# Fitting a helical minibinder around a phenylalanine

A phenylalanine sits on a helix of the UPF0145 protein HMPREF9473_03149 from Hungatella hathewayi, flanked by polar side chains and a loop bearing more aromatic rings. A 66-residue minibinder lays two helices across this site.

Target: MECCLCKKNQSKWISDYPLYFGNSELRVCTDCHRKLEIINERQPNGNIEKEISFFSDLLKNNIITDDNAVRYMTEVLRICNEGGTVFEAQHNIYEQELSEKNSKLRQIVVTSGYNVEGYEIKQYIDIISTEIVLGMGVINGLFAELSNITGTQSTALSKKLKEARKEVVDQLREEAIEIKANAIIGVDIDYTMFGDTMVAVIATGTAVVIDKISQS

Starting binder: QSRSEEEKLRKEYDAAFKEYKKLKAALKKADDDGDDDEDKEDLEDEIRRVMKLMYRVMKKFNKLQQ

Modelled complex:
Amino acid sequence: MECCLCKKNQSKWISDYPLYFGNSELRVCTDCHRKLEIINERQPNGNIEKEISFFSDLLKNNIITDDNAVRYMTEVLRICNEGGTVFEAQHNIYEQELSEKNSKLRQIVVTSGYNVEGYEIKQYIDIISTEIVLGMGVINGLFAELSNITGTQSTALSKKLKEARKEVVDQLREEAIEIKANAIIGVDIDYTMFGDTMVAVIATGTAVVIDKISQS
Amino acid sequence: QSRSEEEKLRKEYDAAFKEYKKLKAALKKADDDGDDDEDKEDLEDEIRRVMKLMYRVMKKFNKLQQ
Repeated sequence: MECCLCKKNQSKWISDYPLYFGNSELRVCTDCHRKLEIINERQPNGNIEKEISFFSDLLKNNIITDDNAVRYMTEVLRICNEGGTVFEAQHNIYEQELSEKNSKLRQIVVTSGYNVEGYEIKQYIDIISTEIVLGMGVINGLFAELSNITGTQSTALSKKLKEARKEVVDQLREEAIEIKANAIIGVDIDYTMFGDTMVAVIATGTAVVIDKISQS
Repeated sequence: QSRSEEEKLRKEYDAAFKEYKKLKAALKKADDDGDDDEDKEDLEDEIRRVMKLMYRVMKKFNKLQQ
């Protein structure tokens, strides 16, 4: 294993560590991992000068080459200068990545209609579909728990189905991105039983490329 | 099923990170207030425990990605 930070080769018989949660292919050696642990342990009031200097030198000398590793360690050094920890830098990067992903997903136009006003369809790419399957154990458990209340309606089951619907539509957006579409038209959402034990929530639509109608 | 286990591990990590931040804030306040070393040591021990939990969850999540 080659450490993504210091580039030392470590025996495959020695445990290595992920650089950050959410895992990339970025692995760190025991020594670099220990230095990151020291920062997490000692901040904000402890002495971490050796650890900071070590990682700063790796960045300045272009030893760290992977773009994601550079981004991560730059944030680590920035946060640590403010008295923060490596875990806080990790959280900041995760929040940024999540926000970027959600922004890309939200840019995909999704409609049950067949046109988007002000836009023309430049290309019909493909029919796409996604599904989520809920087991009846989950559904029955939710029903049993809520039917013991005075409730005239199961709000927990309704929330679970709404979450599944939102998820299948987001999965449809992900498929659209993969095939280079920017819109999905004719979106339809169906619920169906698989035997007595499962409910599927299915979304379908036509992935297209739309372009704004413009005047020159 | 695999997606369900990833979601469970993510929730575990997020809860541990919130606890880590609370303990760090408590340790900083104890330092600022001049609390004795025994009380600070208890906070430091708890922080180390939560850090070990976070690293354990990171390793478990990494295995699911392989």

All structures and outcomes here are computed, so any change in binding is a prediction rather than a measurement. Each variant is compared with the template, the best design so far. Substitutions are always in the binder, and the residues they contact belong to the target.

## Between the target's Phe21 and Phe87

What does Y13L+Y20T do? Binder Tyr13 rests on Phe21 and hydrogen-bonds to Gln90, while binder Tyr20 covers Thr85 and Phe87 and bonds to Thr85 and the Asn40 backbone. The variant ranks far lower, with no reliable placement on the target. The shorter side chains probably cannot span the same gaps.

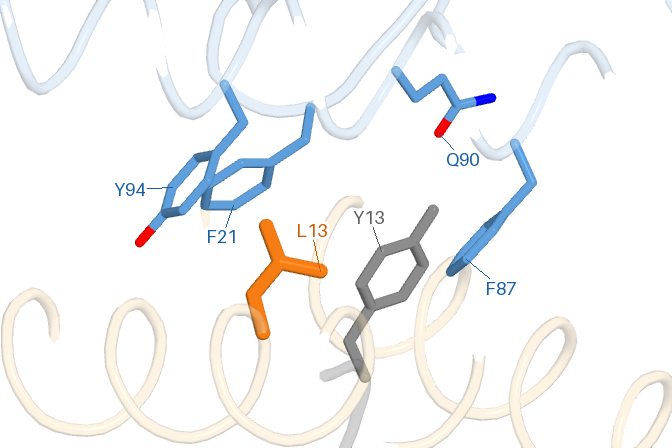
Y13L near target Phe21, Phe87, Gln90 and Tyr94, with the old side chain gray, the new one orange and the target's residues blue. Dashes in these pictures mark polar contacts in a single prediction; some don't hold up in repeat predictions, and the text doesn't count them.

How about R3N+L9D+F17L+Y20R? Besides changing binder Tyr20, this replaces Arg3, salt-bridged to Glu167, Leu9, which grazes Phe21, and Phe17, which lies against Phe87, Glu88 and His91. The predicted loss is large, and the binding mode becomes uncertain. Giving up both rings near Phe87 may be responsible.

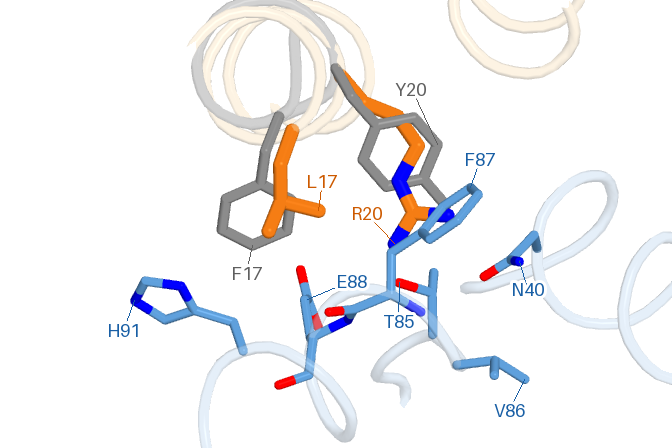
F17L+Y20R laid onto the template's pose, near target Asn40, Thr85, Phe87, Glu88 and His91.

Can Y13I+M54I stand in for binder Tyr13, beside Phe21 and Gln90, and Met54, against Phe87? This pair ranks much worse and yields no trustworthy complex. Isoleucine branches close to the backbone and may lack the reach of either original.

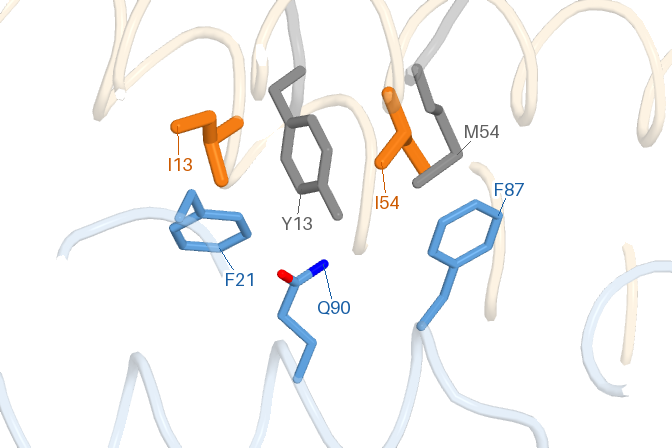
Y13I+M54I beside target Phe21, Phe87 and Gln90.

## Along the target's loop

What happens with Y13F+F17Y+F61W+Q65R? Binder Tyr13 and Phe17 face Gln90 and His91 respectively, Phe61 leans on Phe21 and Gly22, and Gln65 has no lasting partner. The set is expected to reduce affinity sharply. Trp61 extends to Asn23 and Ser24, Arg65 reaches Ser24, and Tyr17 keeps the old contacts. Phe13 adds packing on Phe87 but cannot hydrogen-bond to Gln90, a possible cost.

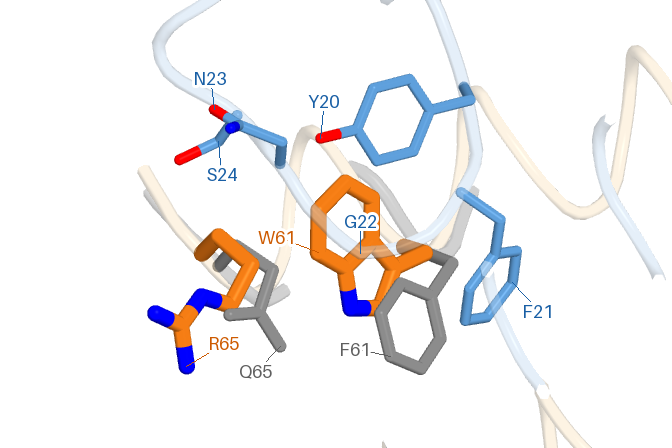
F61W+Q65R beside target Phe21, Gly22, Asn23 and Ser24.

And V57A+M58Q? Binder Val57 only brushes Phe21, whereas Met58 nestles against the target's Pro18, Tyr20 and Phe21. The variant ranks higher and becomes the template. Gln58 preserves that packing and adds a hydrogen bond to the Pro18 backbone, suggesting that an amide suits this loop, though Ala57 may contribute. Elsewhere, binder Arg48 picks up Glu41 and Lys59 leaves target Tyr17.

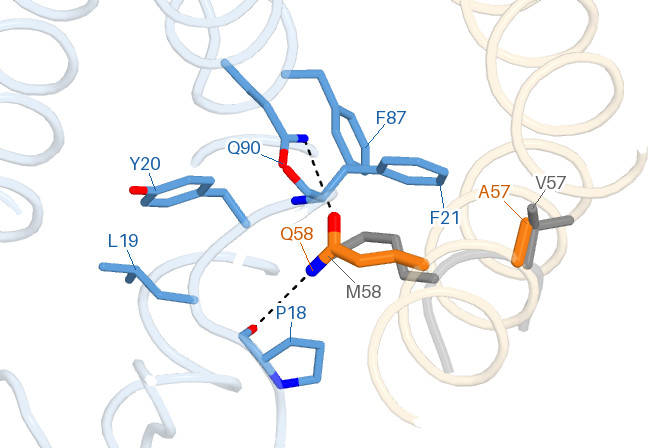
V57A+M58Q near target Pro18, Tyr20, Phe21 and Phe87.

Where does Y20I+Y55P+A57G+N62Q lead? Binder Tyr20 bonds to Thr85, Tyr55 bonds to Asn40 and touches His33, Glu37 and Phe87, Ala57 skims Phe21, and Asn62 meets Pro18 and the Gly22 backbone. The combination is predicted to be very harmful, leaving no dependable pose. Proline and glycine both tend to destabilize helices, which could compound the removal of the tyrosines.

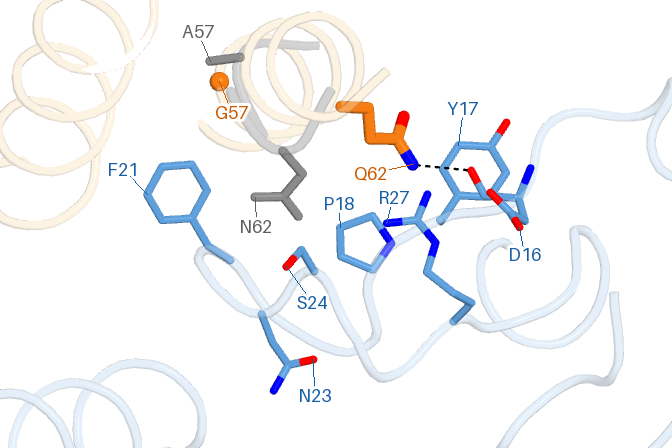
A57G+N62Q near target Pro18, Phe21, Asn23 and Ser24.

What comes of R10Y+F17Y+F61Y+Q65V? Binder Arg10 lies on Phe21 and Tyr94, Phe17 on Phe87, Glu88 and His91, and Phe61 on Phe21 and Gly22, while Gln65 hardly meets the loop. This is a predicted gain, and all four substitutions enter the template.

Tyr10 keeps the old packing and bonds to Glu95, while Tyr17 rests on Glu88 and His91. Tyr61 packs against Pro18 and Phe21 and bonds to the backbone of Gly22 and Asn23. Val65 touches Pro18 and Ser24, its backbone bonding to Arg27. Rings with polar tips plausibly suit this mixed surface, but no substitution can be credited alone.

The binder also shifts. Its Arg3 now pairs with Glu174, Tyr13 adds a bond to the Phe87 backbone, Tyr20 moves to Glu88, and Gln58 sits by Phe87 and Gln90.

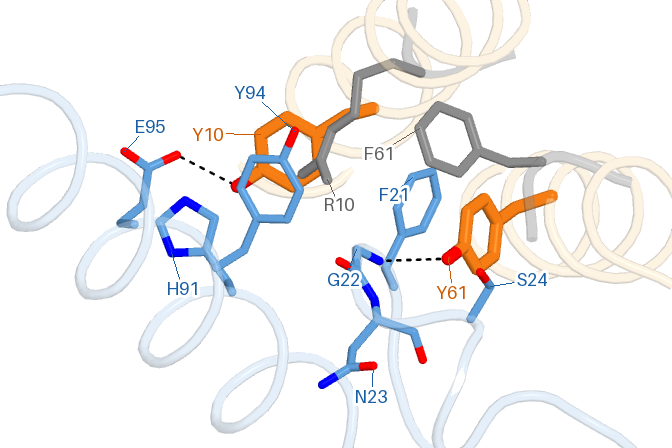
R10Y+F61Y near target Phe21, Gly22, Asn23, Tyr94 and Glu95.

## The rim and the Glu88 side

Do E6K+K24Y matter at the margins? Binder Glu6 makes only glancing contact with Phe21, Gly22 and Tyr94, as does Lys24 with Pro44. The variant ranks far worse, and its position on the target is unresolved. Such faint original contacts do not explain the result.

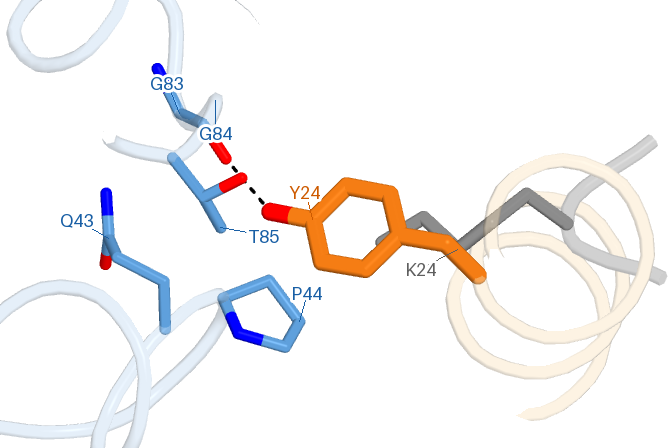
K24Y near target Gln43, Pro44 and Thr85.

How does Y17W+A57S fare, with binder Tyr17 against Glu88 and His91 and Ala57 just reaching Phe21? A large loss is predicted. Ser57 stays marginal and Trp17 gains a hydrogen bond to His91, but binder Tyr20 loses Glu88. The bigger ring may displace its neighbour.

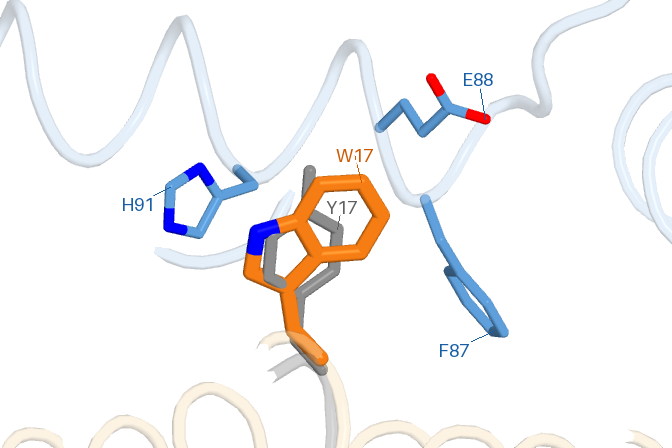
Y17W beside target Phe87, Glu88 and His91.

What about Y20L+A57V+Q58M+V65L? Binder Tyr20 bonds to Glu88 and Gln58 to Gln90, Ala57 skims Phe21, and Val65 meets Pro18, Ser24 and Arg27. The ranking falls steeply. Leu20 finds no regular partner, Val57 stays peripheral, Met58 merely packs against Phe21 and Gln90, and Leu65 retains only Pro18. Binder Tyr55 and Tyr61 also lose their bonds to Asn40 and Asn23, so the loss of polar anchors is a likely cause.

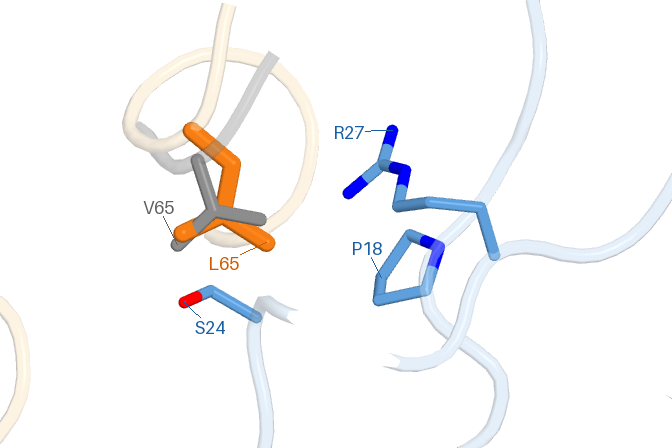
V65L beside target Pro18, Ser24 and Arg27.

## Around Phe87 and Gln90

What follows from Y13F+Y17L+M51I+Y55L? Binder Tyr13, Met51 and Tyr55 surround Phe87, the tyrosines bonding to its backbone, Gln90 and Asn40, while Tyr17 covers Glu88 and His91. This variant ranks lower. Phe13, Leu17 and Leu55 all touch Phe87, and Ile51 turns toward Asn40 and Gln43. Packing apparently does not make up for the missing hydroxyls.

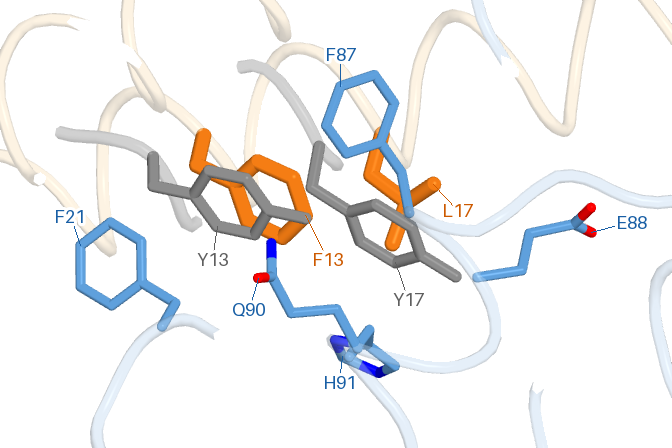
Y13F+Y17L near target Phe87, Glu88, Gln90 and His91.

How does the site respond to Y13F+Y17G+M54W+N62P? Binder Tyr13 bonds to Phe87 and Gln90, Tyr17 lies over Glu88 and His91, Met54 touches Phe87, and Asn62 touches Pro18. Affinity is expected to drop greatly. In a shifted pose, Phe13 packs more widely and Trp54 bridges Phe21 and Phe87, but Gly17 and Pro62 scarcely reach the target. Hydrogen bonds to Gln90, His91 and Glu95 disappear, and weakened helices may add to the cost.

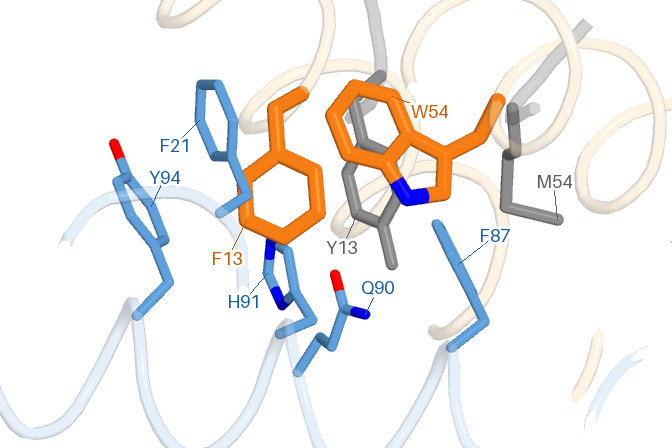
Y13F+M54W among target Phe21, Phe87, Gln90, His91 and Tyr94.

What is the effect of K21R+Q58I? Binder Lys21 grazes Glu88, and Gln58 lies against Phe87 while bonding to Gln90. The pair is predicted to be harmful. Arg21 forms a salt bridge with Glu88, but binder Tyr20 loses that partner and Ile58 makes little contact. The new bridge seems not to repay what is lost.

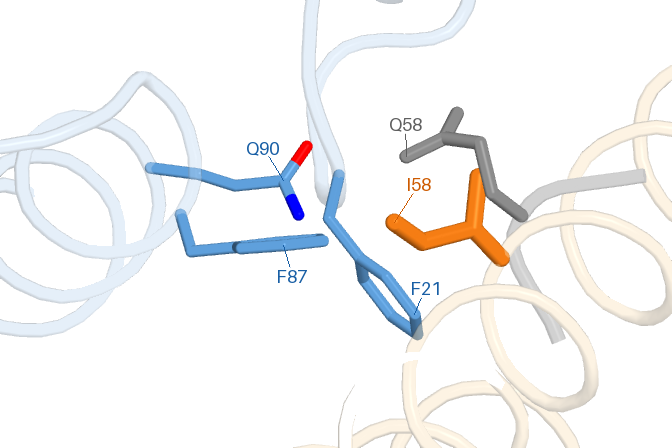
Q58I near target Phe21, Phe87 and Gln90.

What if the substitutions are R3N+D14E+Y20L+Y55H? Binder Arg3 pairs with Glu174, while Asp14, Tyr20 and Tyr55 hydrogen-bond to His91, Glu88 and Asn40 respectively. The result ranks much lower. All those links vanish, probably explaining the decline. His55 packs against Glu37 and Phe87, and binder Glu14 remains near the like-charged Glu95.

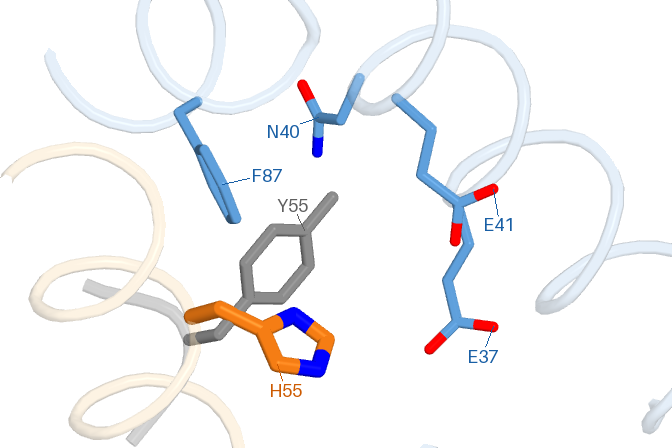
Y55H beside target Glu37, Asn40, Glu41 and Phe87.

How does M54Y+Y61Q compare? Binder Met54 rests on Phe87, and Tyr61 lines the loop from Pro18 to Asn23. The predicted loss is large. Tyr54 bonds to Tyr72 and packs against Val86, Phe87 and Gln90, but Gln61 keeps only Phe21. The pose moves, breaking bonds to Asn40, Gln90 and His91, perhaps because position 54 is crowded, the loop is released, or both.

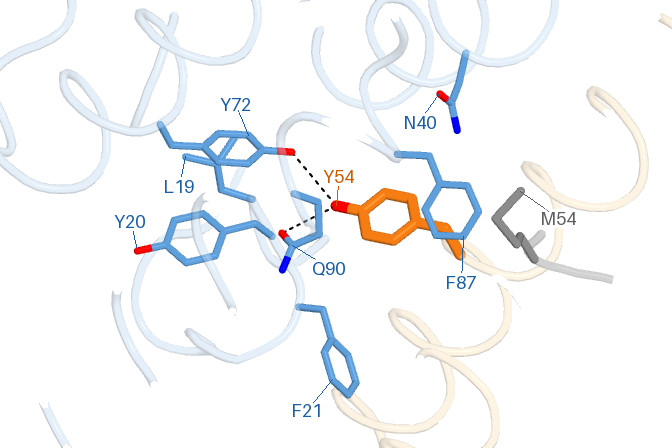
M54Y near target Phe21, Tyr72, Phe87 and Gln90.

## The whole interface

The best design carries R10Y+F17Y+V57A+M58Q+F61Y+Q65V. It ranks better than the start, and its interface is confidently predicted.

Final binder: QSRSEEEKLYKEYDAAYKEYKKLKAALKKADDDGDDDEDKEDLEDEIRRVMKLMYRAQKKYNKLVQ

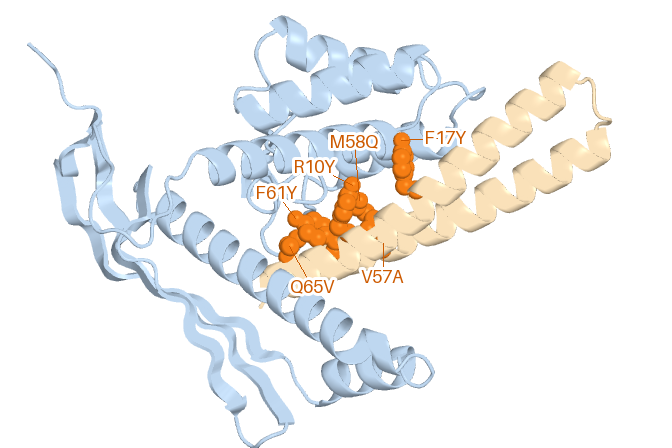
The final complex, with the target pale blue, the binder pale orange and side chains that differ from the start as orange spheres.

The predictions favor enclosing target Phe87 with flexible methionines at binder positions 51 and 54, along with side chains that both pack and hydrogen-bond: Tyr13 and Gln58 toward Gln90, and Tyr55 toward Asn40. They also favor binder Tyr17 and Tyr20 over Glu88, Tyr10 between Phe21, Tyr94 and Glu95, and Tyr61 and a compact Val65 along the loop. Binder Asp14 and Arg3 supply polar links to His91 and Glu174.

Because the substitutions come in groups, these preferences are inferences. The predictions argue against nonpolar replacements at binder positions 13, 20, 55 and 58, bulky rings at 54, tryptophan at 17, and proline or glycine within the helices. Above all, they favor keeping the existing hydrogen bonds over trading them for extra packing.